# Reshaping a minibinder against a Bacteroides phage tail assembly protein

The target was a phage tail assembly protein from Bacteroides, or possibly one domain of it: MNKVILYGKEYPNRVTMGAMIDFKRETGKDVNEIGADMELLTMFMFCCVRSACRADEVTFDLGFERFADGIDLSEFNRFQESMATGGEDGSKKKGQERKL

The starting design was a 78-residue helical minibinder: QDFDQEMRRIRRNARRFRRLARRDPAQAIFMADGQLAFAAVTAELLERDPSVSRRQKRRVRRAERRFRRAVERVRRAQ

A model of the two together, with the target as the first chain:
């Protein structure tokens, strides 16, 4: 399941074209230009969650600073794992969950 | 975040990238760009972590750089 838990609520998170577009508009940069900048990466995560919420019709009313305050190391790691799975949730027991 | 977990993640992502890039290079690059952003920040977090040795820090950066070069090679070929 691709999700982040912030302030007791679950929000979907996944990389979308909408997130990529939003990130470019907010920062003037492409994702490959983030480098090691923590603020840019957090903005990318914010764009991913906001876009996924729009797509799934989940209410998302956190501002960037409130979102950033809610991302601890546990949620940061969970986000990285969702990137590795290619975005499929719950159904990985077939071909994508082959003997790893 | 620990060193072993990050090394496993980079290696897994690089393997998946190489496999997908043969069939769908645009999609492979799309996924890899996000993965590399996280890897770069994680390398900086490990850089500041006193429990991670200098050798471990160098290995993570080398793995990240190798993955990034592979992605750039595919991007340039498009």
């Amino acid at each position: 399941m691709n999700k982040v838990i912030l302030y007791g609520k679950e929000y979907p998170n996944r990389v979308t074209m909408g997130a990529m577009i939003d990130f470019k508009r907010e920062t003037g940069k492409d994702v490959n230009e983030i480098g090691a900048d923590m603020e840019l990466l957090t903005m990318f995560m914010f764009c991913c969650v906001r876009s996924a919420c729009r797509a799934d019709e989940v209410t998302f009313d956190l501002g960037f600073e409130r979102f950033a305050d809610g991302i601890d190391l546990s949620e940061f790691n969970r986000f990285q794992e969702s990137m590795a799975t290619g975005g499929e949730d719950g159904s990985k027991k077939k071909g994508q969950e082959r003997k790893l | 975040q620990d060193f072993d977990q990050e090394m496993r993640r980079i290696r897994r992502n690089a393997r998946r990238f190489r496999r997908l890039a043969r069939r769908d290079p645009a999609q492979a690059i799309f996924m890899a760009d996000g993965q590399l952003a996280f890897a770069a920040v994680t390398a900086e977090l490990l850089e500041r972590d006193p429990s991670v040795s200098r050798r471990q820090k160098r290995r993570v950066r080398r793995a990240e750089r190798r993955f990034r070069r592979a992605v750039e090679r595919v991007r340039r070929a498009q």

All structures and binding effects described here were computed, and none was measured.

The binder's second helix lay along the target. Its F30 rested against target V15, T16, M17 and M20, while F38 sat among L41, F44, M45, F76, F79, Q80 and M83. Further along the binder, A37 met target I34, and V41 met A36, M38 and L41. The first helix supplied polar contacts, including salt bridges from R9 and R12 to target E81. Every swap below refers to the binder.

Round 1. The model said F38A greatly weakened the interface, leaving no reliable placement for the binder. The phenylalanine in helix 2 had filled a largely hydrophobic pocket including target L41, F76, F79 and M83. Alanine's methyl group presumably left that space empty. The starting design was kept.

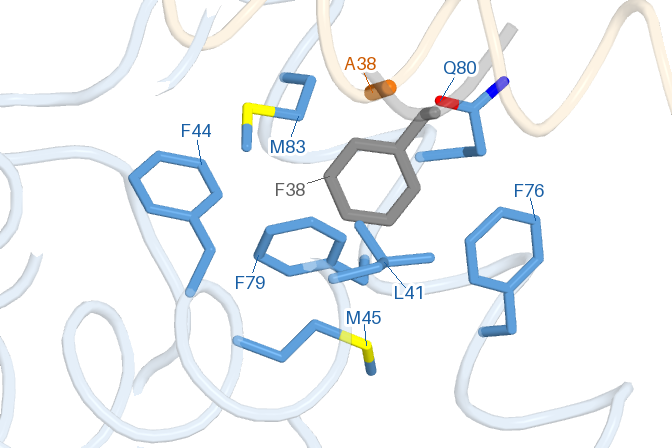
F38A beside target L41, F44, M45, F76, F79, Q80 and M83, with the old side chain gray, the new one orange and target residues blue. Each close-up shows one of several predicted models, with close polar atoms joined by dashes; a bond that most other predictions lack is treated as absent in the text.

Round 2. F30L/E44Q/R75W was a predicted downgrade to binding and was dropped. Of the target patch that F30 had covered, leucine reached only M20. Q44 still met target A36, and W75 in helix 3 lost the arginine's faint touch on target N32. The shrunken coverage at position 30 was a plausible cause, though it was not isolated.

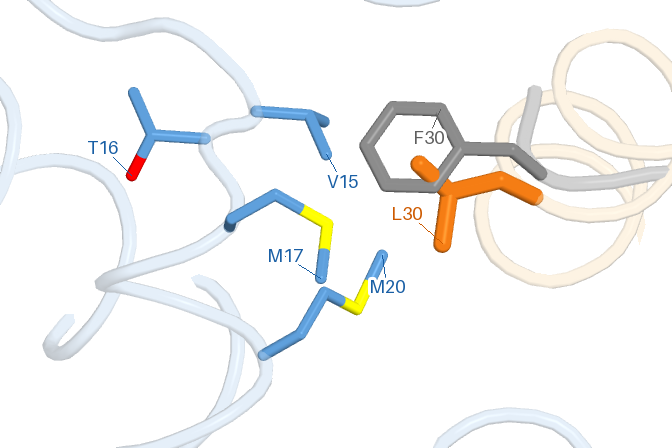
F30L with target V15, T16, M17 and M20.

Round 3. For E6Q, the computed verdict was stabilizing for binding. In helix 1, the glutamate had grazed target Q80, and the glutamine grazed both N77 and Q80, while binder A40 lost contact with target G35. These small shifts hardly explained the gain, though a neutral amide may suit a site near acidic target E81. This became the best design so far.

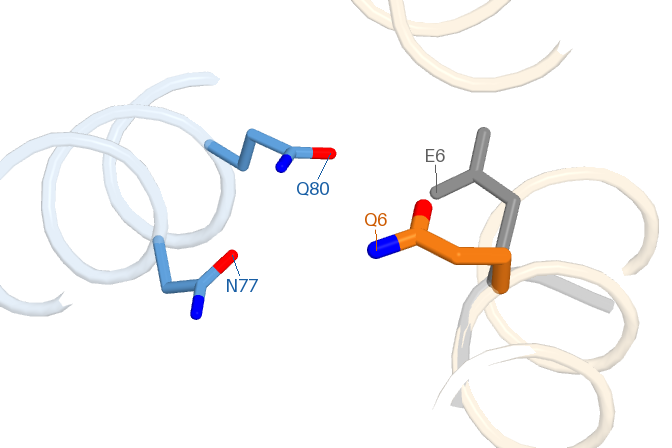
E6Q with target N77 and Q80.

Round 4. According to the model, F38T/A40G/L45K weakened the interface severely, and no dependable pose emerged. Threonine was small and polar for the F38 pocket, glycine removed the methyl against target A36, and lysine put a charge where leucine had met target M38. Given round 1, losing F38 was probably enough. The swaps were discarded.

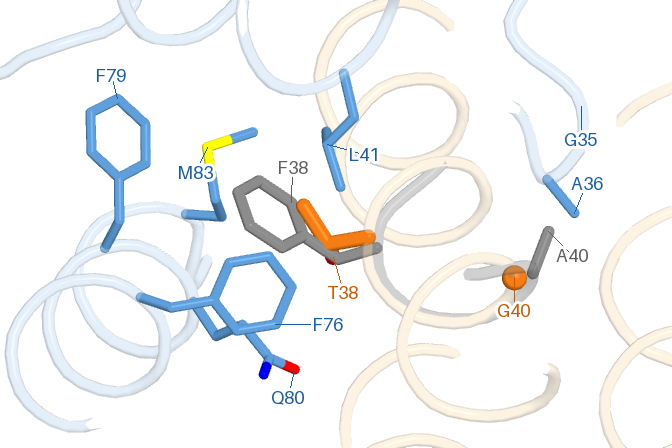
F38T/A40G, laid onto the earlier design's pose, with target G35, A36, L41, F76, F79, Q80 and M83.

Round 5. E44I counted as a downgrade to predicted binding and was not kept. Both side chains lay against target A36, so the extra hydrophobicity bought no new partner, and neighboring binder L45 lost its contact with target M38. The branched isoleucine may have disturbed this end of helix 2.

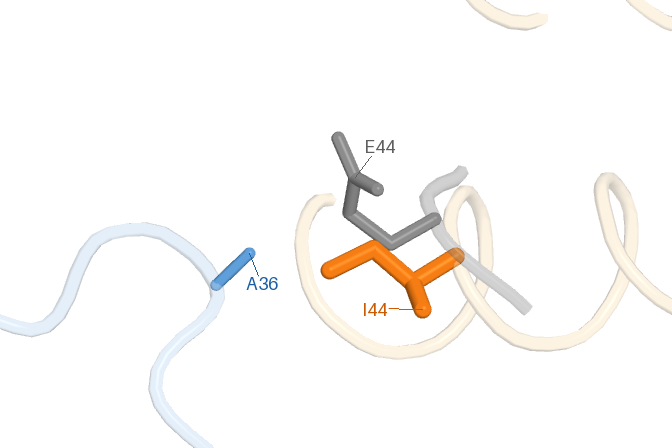
E44I with target A36.

Round 6. The model judged R9I/M31E/R59E stabilizing for binding. I9 gave up the arginine's hydrogen bond to target Q80 and salt bridge to E81 but leaned against both residues, and binder Q6 now hydrogen-bonded to Q80. Position 31 traded light contact with target M83 and T85 for light contact with G86 and G87, while position 59 stayed off the interface. No single swap could be credited, and all three entered the best design so far.

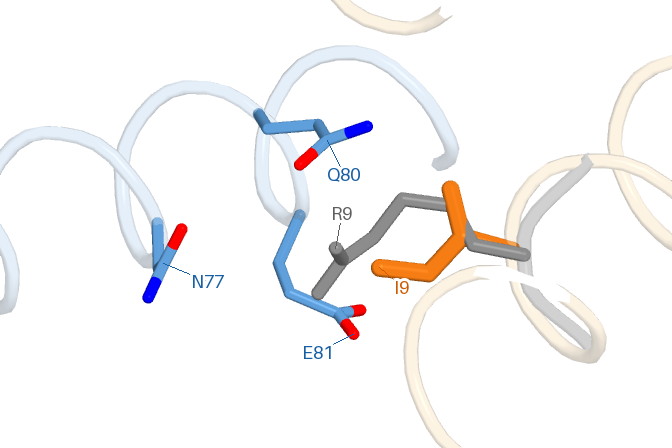
R9I with target N77, Q80 and E81.

Round 7. The model said N13D/G34K/L45E sharply weakened the interface and could not place the variant with confidence. N13 had touched target A84, G34 had lain close to V31, F44 and M83, and L45 had met M38. Each swap brought a charge to a nonpolar surface, and lysine may not have fitted in the glycine's space. None was retained.

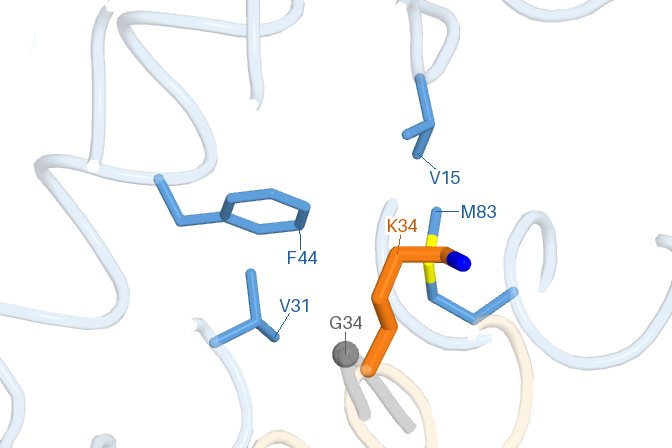
G34K with target V15, V31, F44 and M83.

Round 8. R16H/E31D/L45R amounted to a large predicted downgrade and was set aside. The shorter H16 and D31 lost their predecessors' light contacts around target A84, G86 and G87. R45 left target M38 and only brushed L73. The whole binder also shifted, making blame hard to assign.

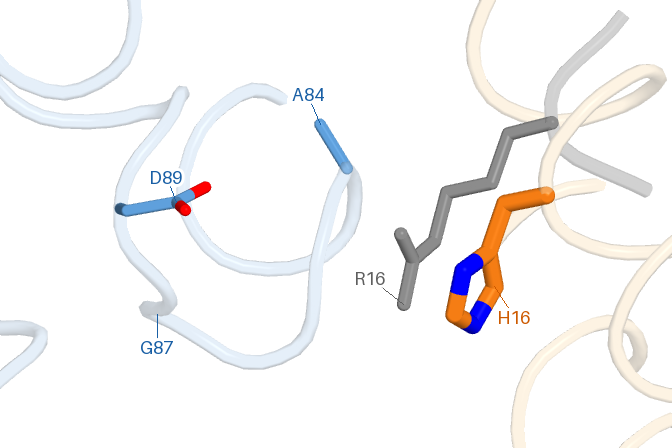
R16H with target A84, G87 and D89.

Round 9. The modelled verdict on E31K/A37G/V41A was strongly destabilizing, with no trustworthy pose. Besides reversing the charge at position 31, the swaps trimmed side chains that had met target I34 (from A37) and A36, M38 and L41 (from V41). Lost hydrophobic contact probably mattered, and glycine can also loosen a helix. The variant was dropped.

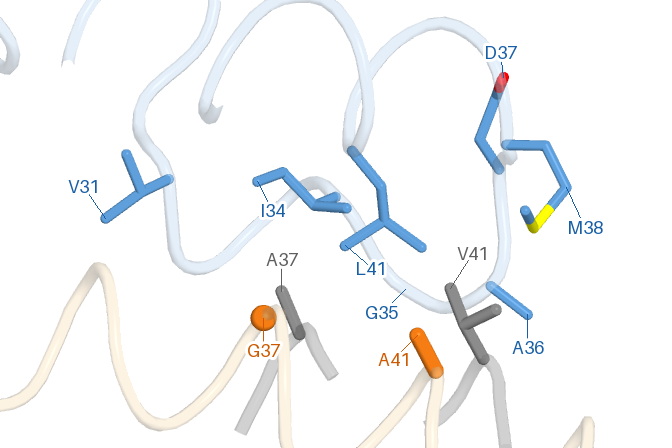
V41A and A37G with target V31, I34, G35, A36, D37, M38 and L41.

Round 10. In the model, R16F/F30D/E31R weakened the interface greatly. F16 and R31 gained firmer contacts than their predecessors, with target D89 and G86 respectively, and binder V41 reached target F76. D30, however, merely skimmed M20. Putting a charge on the patch that F30 had covered likely outweighed those additions, and the swaps were left behind.

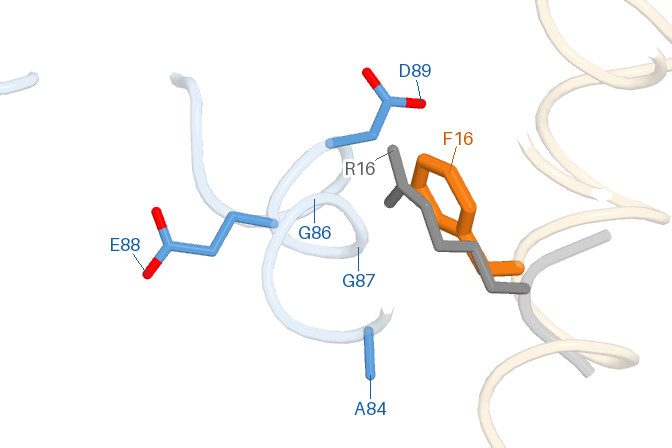
R16F with target A84, G86, G87, E88 and D89.

Round 11. Q5K/L45M/R69A was a predicted upgrade to binding. K5 turned a faint contact with target E81 into a salt bridge, as binder R12 lost its own. Position 45 moved from target M38 to F76, an aromatic ring well suited to flexible, nonpolar methionine. Position 69 stayed clear of the target. Either new contact could have helped, and all three swaps joined the best design so far.

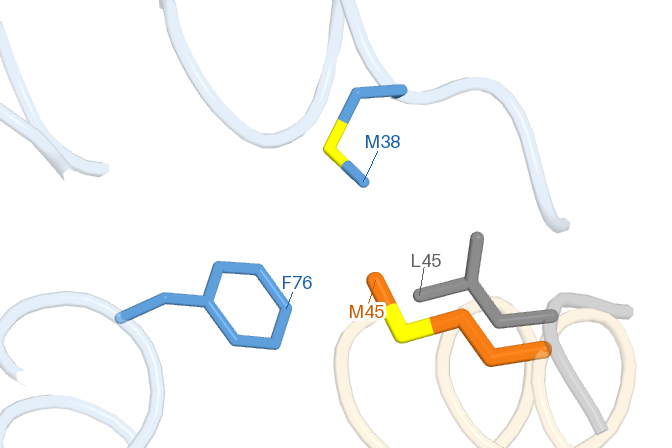
L45M with target M38 and F76.

Round 12. For F30H/G34V/F38L, the prediction was strongly destabilizing, and the binder found no convincing position. Both phenylalanines gave way to smaller side chains, while valine added bulk close to target V31, F44 and M83. Staying hydrophobic at position 38 did not save this combination, which was discarded.

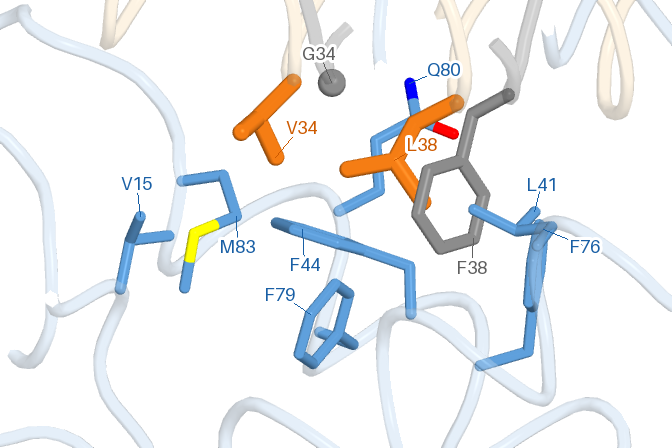
F38L and G34V with target V15, L41, F44, F76, F79, Q80 and M83.

Round 13. The model said N13Y/F30H/E31F weakened the interface by a wide margin. Y13 kept target A84 and added M83 and a hydrogen bond to the Q80 backbone, and F31 newly reached V15. But H30 held only M17 and M20, and binder T42 traded target F76 for a hydrogen bond to Q80. The new contacts apparently could not cover the losses, so nothing was carried forward.

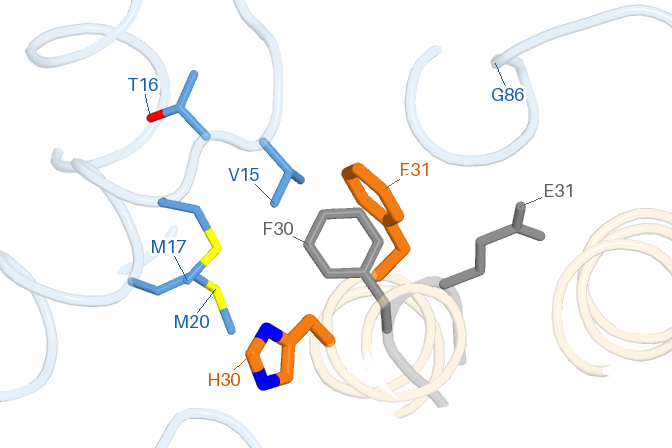
F30H and E31F with target V15, T16, M17, M20 and G86.

Round 14. D33Q/T42S/R75H was a steep downgrade in computed binding and was dropped. Q33 kept target V31 but exchanged N32 for M20, and H75 lost N32 too. S42 left target F76 for a hydrogen bond to Q80. Binder V41 picked up F76, while A40 lost target A36. Letting go of N32 may have contributed, but the contacts did not clearly account for so large a drop.

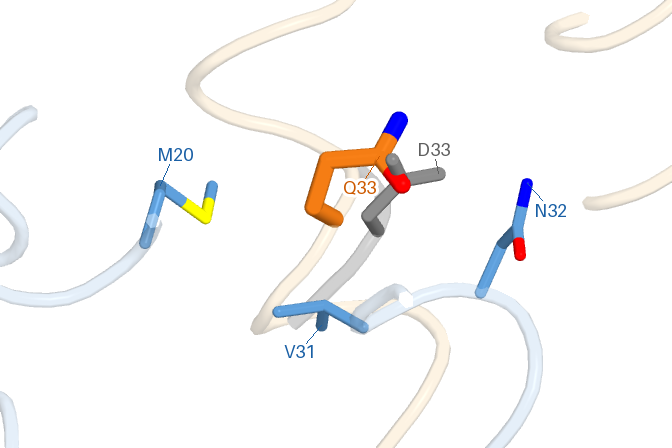
D33Q with target M20, V31 and N32.

Round 15. The predicted verdict on K5H/T42A/Q56R was roughly neutral. H5 touched target E81 without the lysine's salt bridge, A42 lost target F76 as binder V41 gained it, and position 56 remained away from the interface. Neither lost interaction seemed essential here. The best design so far stood.

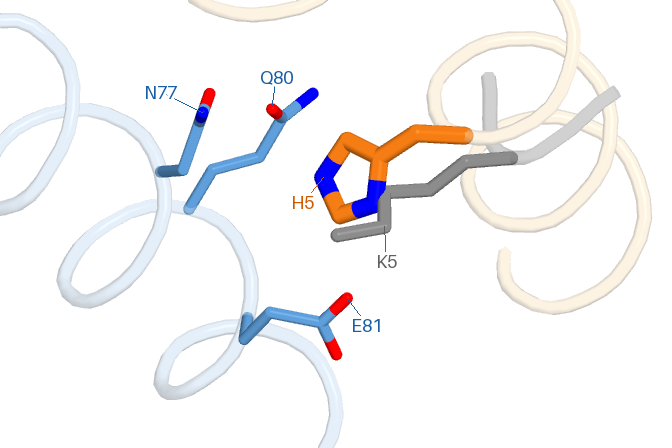
K5H with target N77, Q80 and E81.

Round 16. The model had K5S/V41A/E44D weakening the interface drastically, with no credible pose. Serine could not make the salt bridge to target E81, and aspartate shortened the side chain beside A36. Since round 15 had tolerated losing that bridge, the likelier culprit was V41A, which again cut back the group facing target A36, M38 and L41. The swaps were rejected.

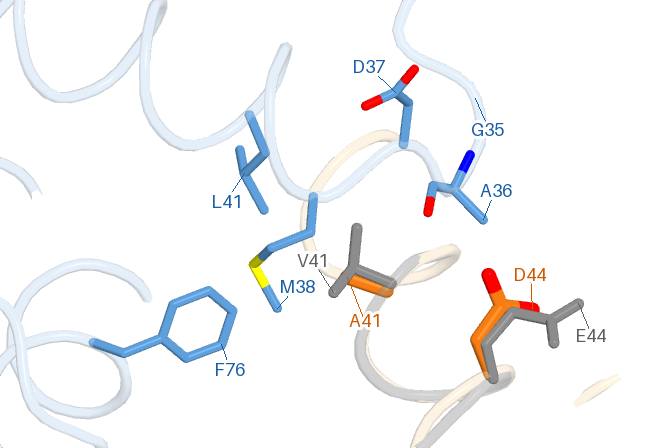
V41A/E44D, laid onto the earlier design's pose, with target G35, A36, D37, M38, L41 and F76.

Round 17. F30Y/Q35L/R68Y was a major predicted downgrade. Y30 kept target V15 and M20 but met T16 and M17 through backbone hydrogen bonds. L35 lay against Q80, M83 and A84, forfeiting the glutamine's hydrogen bond to the M83 backbone, and Y68 lost a faint touch on N32. Helix 1 also rearranged its contacts: binder K5 and Q6 turned from target E81 and Q80 to N77, Q1 lost its bond to N77, and R16 settled against A84. The cause could not be separated out, and the variant was not kept.

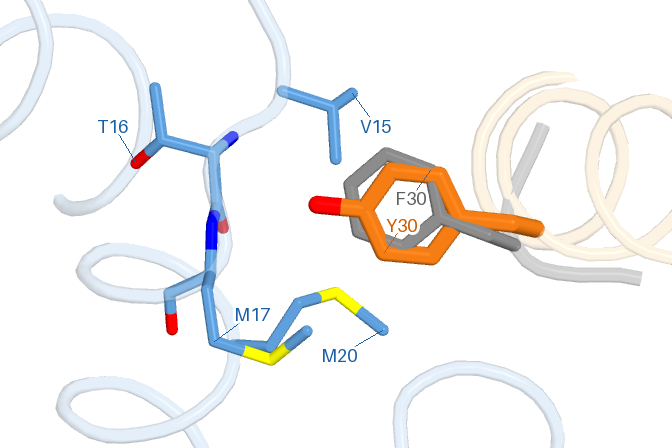
F30Y with target V15, T16, M17 and M20.

The best design overall came from round 11 and carried Q5K/E6Q/R9I/M31E/L45M/R59E/R69A. Its predicted binding was far better than the start's, and its interface was modelled with confidence.

Final sequence: QDFDKQMRIIRRNARRFRRLARRDPAQAIFEADGQLAFAAVTAEMLERDPSVSRRQKREVRRAERRFRAAVERVRRAQ

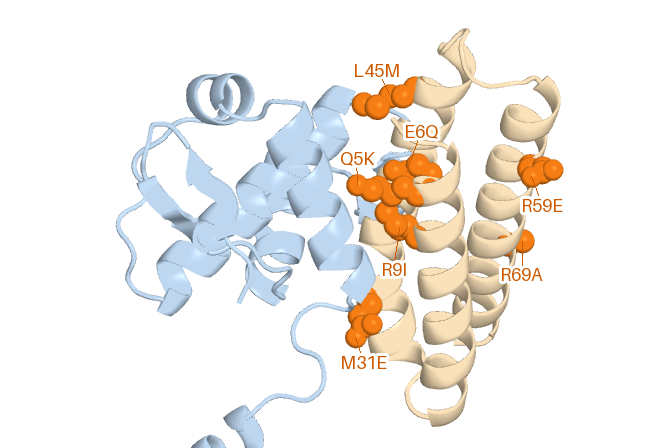
The final complex, with the target pale blue, the binder pale orange and side chains that differ from the start as orange spheres.

The predictions favored a binder built around the nonpolar face of helix 2. The clearest need was a large side chain, F38, in the pocket formed by target L41, M45, F76, F79, Q80 and M83. They also favored F30 over target V15, T16, M17 and M20, V41 against A36, M38 and L41, and small residues at 34 and 37, although these were only changed in combinations. Position 45 did well with leucine or methionine, and every variant with a charge there fared far worse.

Around that core, the predictions favored neutral Q6 near target Q80. The final design also had Q35 bonded to the target M83 backbone, D33 and R75 against N32, I9 against A84, and a seemingly replaceable salt bridge from K5 to E81. They argued against shrinking the central hydrophobic side chains, placing charges on nonpolar patches, using isoleucine at 44, or giving up core contacts for new ones at the rim.